Interviewer: The target is Ribonuclease H, with this sequence: MKTLKIFFDGSSHGNPGPSGIGIIVFDESGRVLDKFSRFIGFGTNNEAEYRALIEALRKAMQLGAEKVELYSDSELVVNQIRGVYSVKDEKLKRLHLKCVELLKNFKEYEISYVPRELNAEADRLANDAIMKHLEDMGR

The starting nanobody, numbered sequentially along its chain, is: QLQLVESGGGLVQAGGSLRLSCTASGSGQLLGWFRQGPGKEREFVAVIFVGSGVIYYVDSVKGRFTISRDNAKNTLYLQMNSLKSEDTAVYYCAAERQIGMEYIFYWGKGTRVTVSS

Designer: All structures and outcomes here are computed predictions, with no experimental check.

Interviewer: What happens with Tyr56→Ile + Tyr103→Arg in the binder?

Designer: Predicted binding is greatly reduced. In the starting design, Tyr56 hydrogen-bonds to the target's His13 and rests against its Ile130, Met131 and Leu134. Tyr103 lies on target Phe39 and Gly41, hydrogen-bonding to the Gly41 backbone. The variant has no reliable placement, perhaps because neither replacement supplies a broad aromatic face.

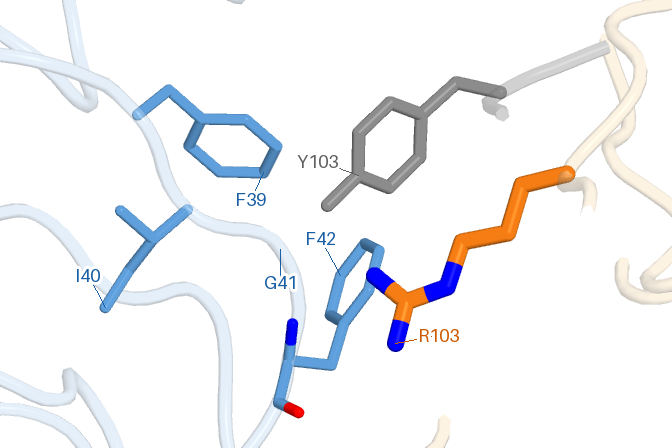
Tyr103→Arg is overlaid on the earlier pose, with the old side chain gray, the new one orange, and target Phe39, Ile40, Gly41 and Phe42 blue. The close-ups each come from a single predicted structure, whose polar contacts are dashed; the description keeps to bonds found in a majority of the models.

Interviewer: And Ser52→Asn + Glu96→Met?

Designer: That scores far below the starting design. Ser52 only grazes the target around His13 and Pro18, whereas Glu96 hydrogen-bonds to target His133 and touches Met137. Methionine lacks the carboxylate that makes this bond, a plausible cost, but the new complex is too uncertain to show either replacement's contacts.

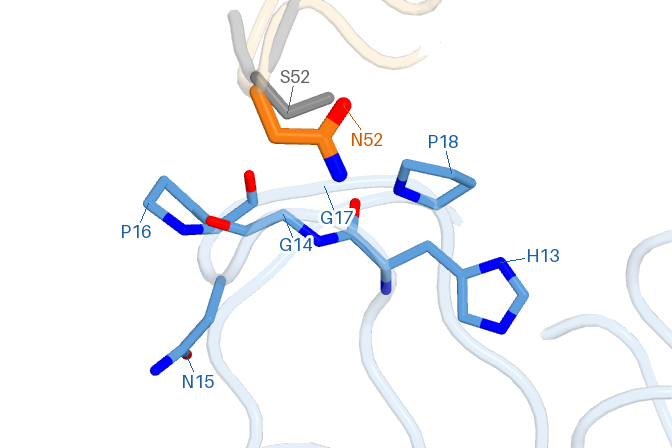
Ser52→Asn is laid onto the earlier pose beside target residues His13 through Pro18.

Interviewer: How does Phe49→Val + Ser52→Thr fare?

Designer: It is expected to be a much weaker binder, with no dependable pose. Phe49 reaches the target's Pro18, Phe42 and Leu134. Valine is also hydrophobic but probably too short to span them, though threonine's added branch could matter too.

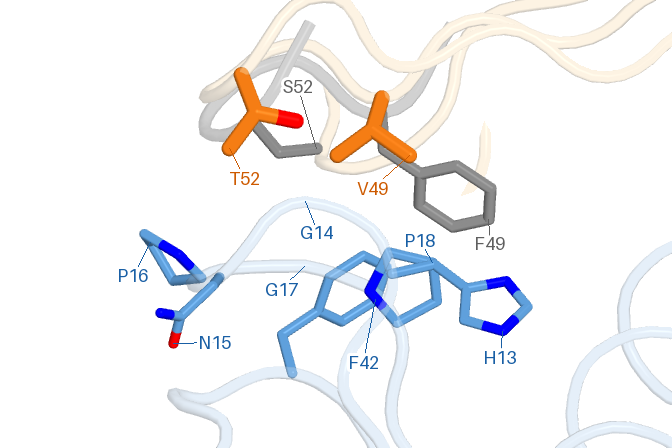
Phe49→Val + Ser52→Thr appears with target His13 through Pro18 and Phe42.

Interviewer: What about Tyr56→Asn + Tyr103→Thr?

Designer: Predicted binding drops sharply, and the binder's position becomes uncertain. Both replacements can hydrogen-bond, but small polar groups probably cannot cover the target's Ile130, Leu134 and Phe39 as the rings do.

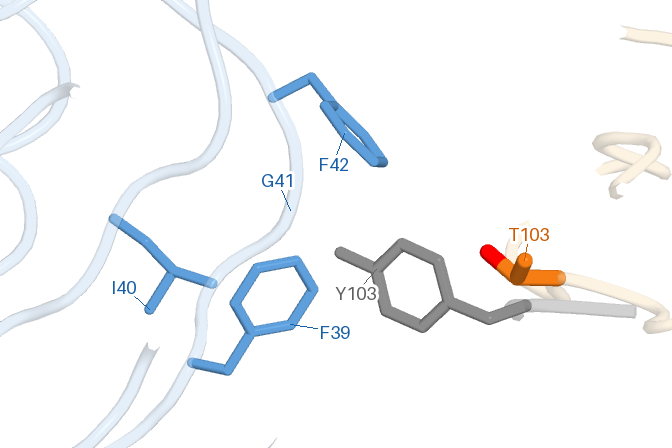
Tyr103→Thr is superimposed on the earlier pose near target Phe39 through Phe42.

Interviewer: What does Leu30→Val + Ser52→Met do?

Designer: It scores far below the start. Leu30 leans on target Met137, which valine may struggle to reach, while methionine could crowd the target loop that Ser52 skims. Without a trustworthy pose, both explanations remain guesses.

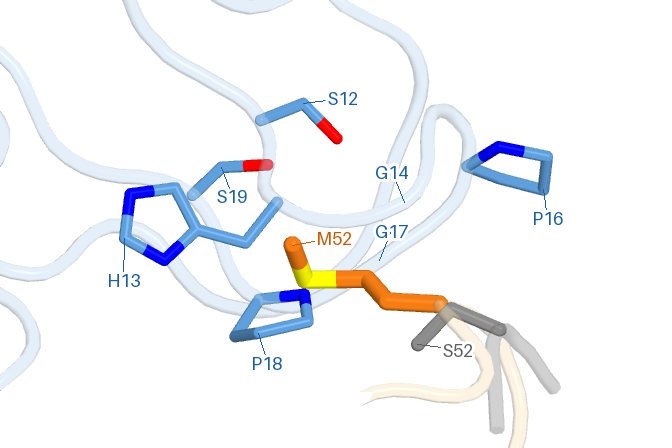
Ser52→Met is set on the earlier pose near target His13, Pro16, Gly17 and Pro18.

Interviewer: And Val47→Leu + Tyr103→Asn?

Designer: A much weaker binder is expected. Val47 sits against target Leu134, where a longer side chain may fit poorly, and asparagine removes the ring facing target Phe39 and Gly41. No clear arrangement emerges to show which matters more.

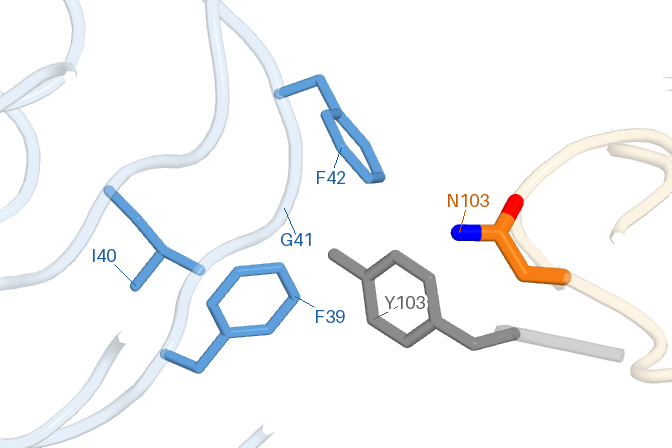
Tyr103→Asn is overlaid on the earlier pose beside target Phe39 through Phe42.

Interviewer: Where does Leu30→Phe + Gln98→Lys land?

Designer: Far below the start, with no settled placement. Phenylalanine may be too bulky for leucine's spot against target Met137. Gln98 only brushes target Phe42, so its contacts say little about adding a positive charge there.

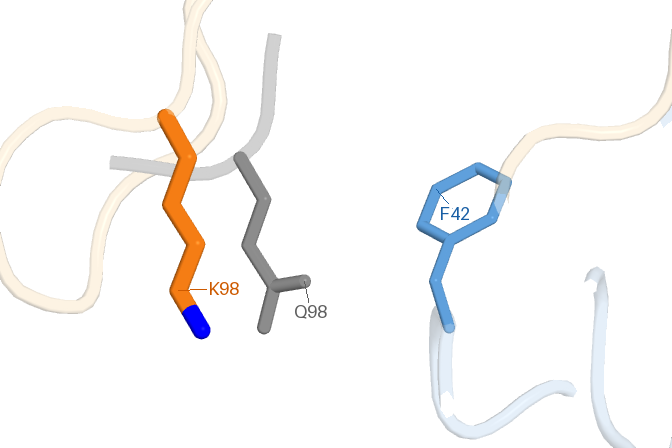
Gln98→Lys is placed on the earlier pose next to target Phe42.

Interviewer: What comes of Tyr56→Ala + Tyr103→Met?

Designer: Predicted binding is reduced. Alanine cannot keep the hydrogen bond to target His13, and methionine replaces the ring on target Phe39 with a flexible chain. The pose is again unreliable, so contacts do not explain why this loss is milder than with the other replacements of both tyrosines.

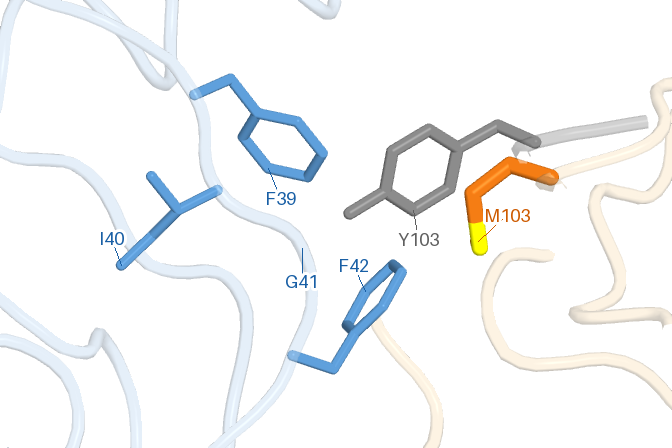
Tyr103→Met is laid over the earlier pose with target Phe39 through Phe42.

Interviewer: How about Val47→Tyr + Gln98→Ile?

Designer: It scores far below the start, which remains the best design so far. Tyrosine may overfill valine's space against target Leu134, and isoleucine removes a polar group near target Phe42. Neither new side chain can be placed with confidence.

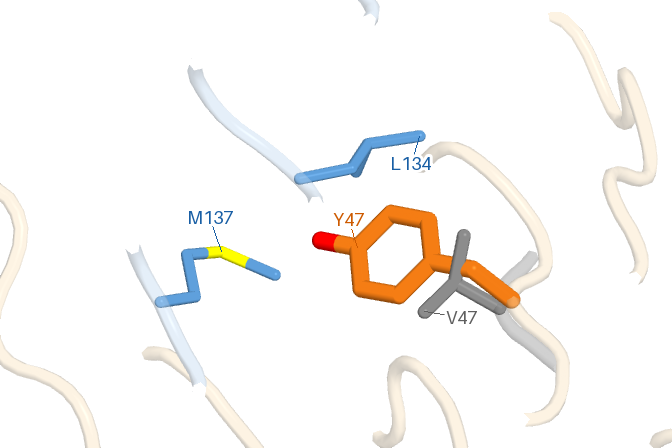
Val47→Tyr is superimposed on the earlier pose beside target Leu134 and Met137.

Interviewer: What happens with Gly51→Glu + Tyr103→Phe?

Designer: Predicted binding is greatly improved, and both changes carry forward. Gly51 has no consistent contact, whereas Glu51 lies against target Phe42. Phe103 gives up the hydrogen bond to the target backbone but keeps Phe39 and Gly41 and adds His133. Elsewhere, binder Phe105 gains target His133, while binder Phe49 and Tyr56 lose target Phe42 and Met131, respectively. The ring at 103 thus seems more useful than its hydroxyl, although either change could drive the gain.

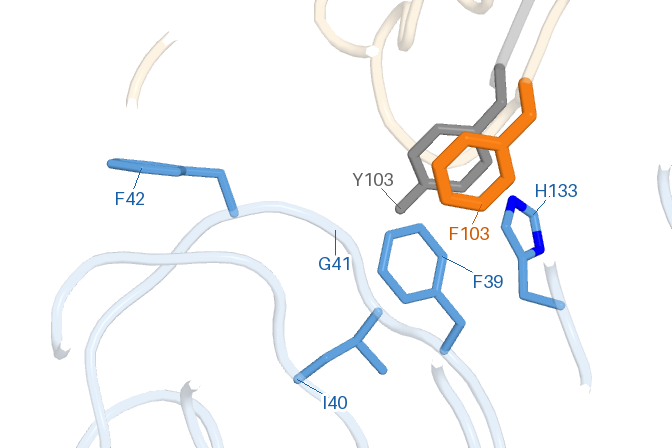
Tyr103→Phe is shown with target Phe39 through Phe42 and His133.

Interviewer: On that background, what does Tyr56→Trp + Gln98→Leu do?

Designer: It scores far below the best design so far and has no convincing pose. Tryptophan is aromatic, but it is larger and lacks tyrosine's hydroxyl, so it may not reproduce the fit against target His13, Ile130 and Leu134. Leucine also removes an amide near target Ile40, which could contribute.

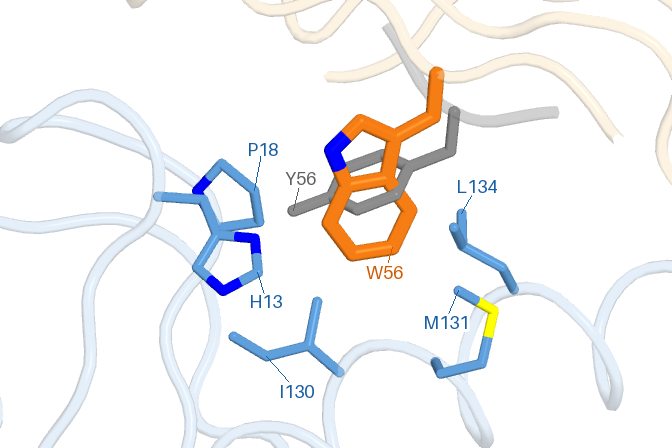
Tyr56→Trp appears among target His13, Pro18, Ile130, Met131 and Leu134.

Interviewer: And Leu30→Ile + Ala95→Ile?

Designer: This is expected to be a far weaker binder. Ile30 loses leucine's contact with target Met137 and only skims Phe39 and His133. Ala95 grazes that same methionine, but Ile95 makes no lasting contact. Binder Glu96 and Phe105 also stop pressing against target His133, although Tyr56 regains target Met131. Branching close to the backbone may disturb the fit along this helix.

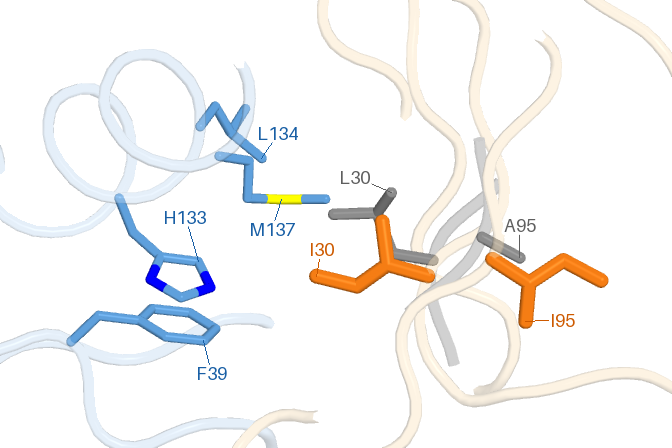
Leu30→Ile + Ala95→Ile is drawn with target Phe39, His133, Leu134 and Met137.

Interviewer: What about Val54→Ile + Glu96→Asp?

Designer: Predicted binding is essentially unchanged, so neither change is kept. Ile54 retains valine's contact with target Pro18 and adds His13. The shorter Asp96 still hydrogen-bonds to target His133 but no longer nestles against it or Met137. Elsewhere, binder Gln29 meets target Phe39, Tyr56 meets target Met131, and Gln98 hydrogen-bonds to the target's Ile40 backbone. Gains and losses may cancel.

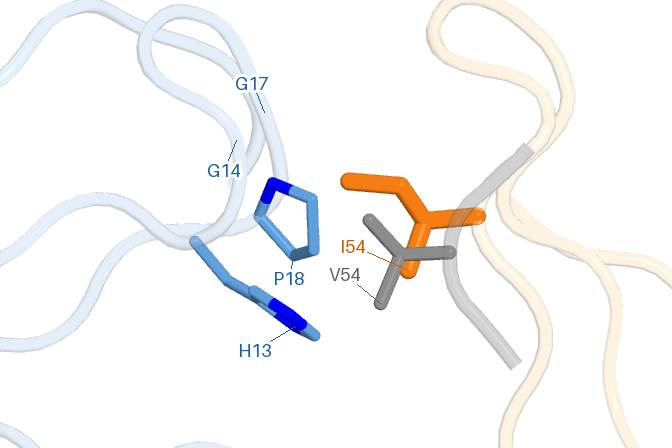
Val54→Ile is shown beside target His13, Gly14, Gly17 and Pro18.

Interviewer: How does Phe49→Tyr + Phe103→Tyr compare?

Designer: Predicted binding is heavily reduced, and no reliable pose remains. Each ring gains a hydroxyl. Phe49 sits among target Pro18, Phe39 and Ile130, nonpolar surroundings where burying that group could be costly. The starting design does hold a pose with Tyr103, which casts suspicion on position 49, but restoring that tyrosine may also sacrifice contact with target His133.

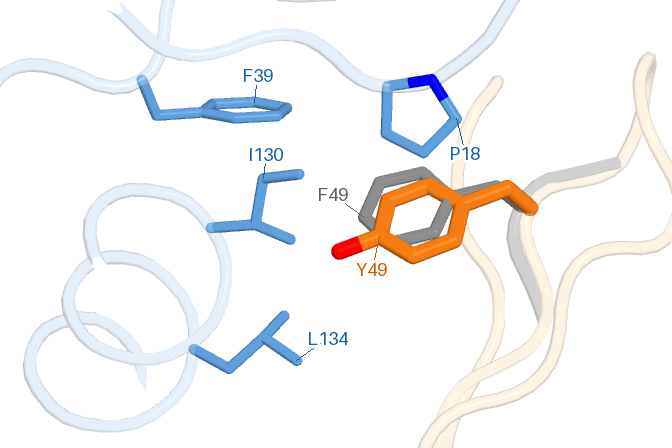
Phe49→Tyr is overlaid on the earlier pose among target Pro18, Phe39, Ile130 and Leu134.

Interviewer: What comes of Met101→Glu + Phe105→Asn?

Designer: It is expected to be a stronger binder and becomes the best design so far. Met101 lightly touches target Arg38 and Arg51, and Glu101 is similarly peripheral beside target Arg51 and Arg58. Its negative charge may suit those arginines, though no salt bridge appears. Asn105 keeps phenylalanine's contact with target Met137 but loses His133, so the contacts alone do not explain the improvement.

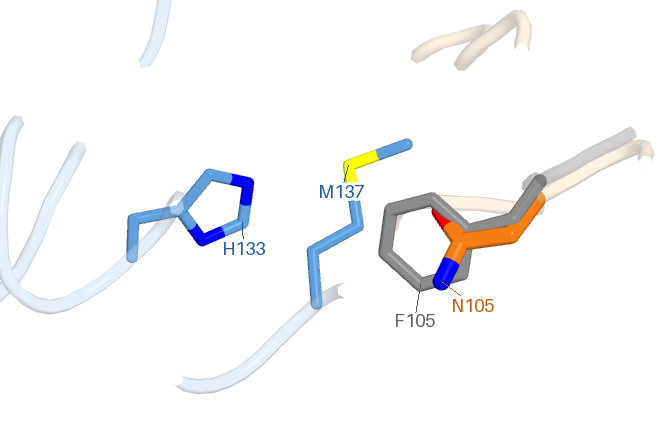
Phe105→Asn appears with target His133 and Met137.

Interviewer: And Glu51→Pro + Val54→Ala?

Designer: That scores below the best design so far. Position 51 still meets target Phe42 and position 54 still meets target Pro18, so the partners offer no explanation. Proline might constrain the binder's loop unfavorably, or alanine might cover less surface.

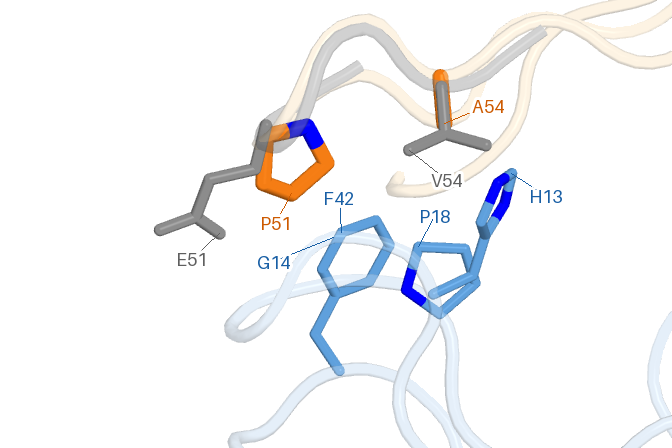
Glu51→Pro + Val54→Ala is drawn with target His13, Gly14, Pro18 and Phe42.

Interviewer: Which design is best overall?

Designer: The one carrying Gly51→Glu + Met101→Glu + Tyr103→Phe + Phe105→Asn, which scores far above the start and has a confidently predicted interface. Its sequence is: QLQLVESGGGLVQAGGSLRLSCTASGSGQLLGWFRQGPGKEREFVAVIFVESGVIYYVDSVKGRFTISRDNAKNTLYLQMNSLKSEDTAVYYCAAERQIGEEFINYWGKGTRVTVSS

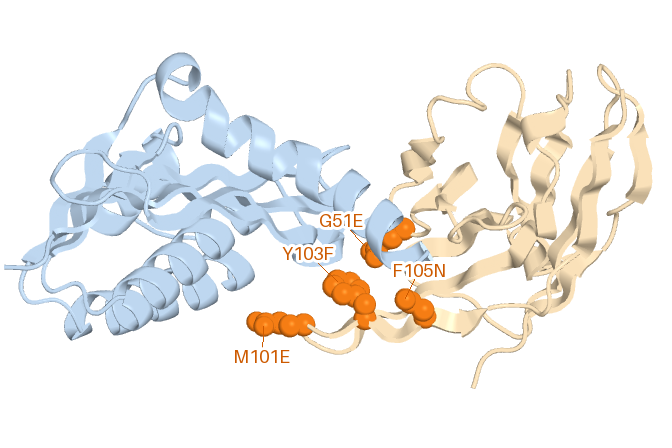
The whole final complex shows the target in pale blue, the binder in pale orange, and side chains that differ from the start as orange spheres.

Interviewer: So what does this target want from a binder?

Designer: The predictions favor closely fitted, largely hydrophobic cover for the target helix bearing Ile130, Met131, Leu134 and Met137. Binder Leu30, Phe34, Asn105 and Trp107 gather around that last methionine, while Phe44, Val47 and Tyr56 cover target Leu134. Phenylalanines at 49 and 103 link the helix to target Phe39, with Val54 on target Pro18 and Glu51 on target Phe42.

The favored polar groups have specific target partners: Tyr56 bonds to His13, Glu96 to His133, Gln98 to the Ile40 backbone and Arg42 to the Gly138 backbone, while Glu41 forms a salt bridge with Arg139. Aspartate at 96 appears tolerable, and glutamate at 101 is favored together with asparagine at 105.

Because the changes come in pairs, warnings about single positions are inferences. Still, the predictions argue against replacing Tyr56, removing the ring at 103, shrinking Phe49 or giving it a hydroxyl, reshaping Leu30, and enlarging Val47 or Ser52. Shape seems to matter so much here that even chemically similar replacements deserve caution.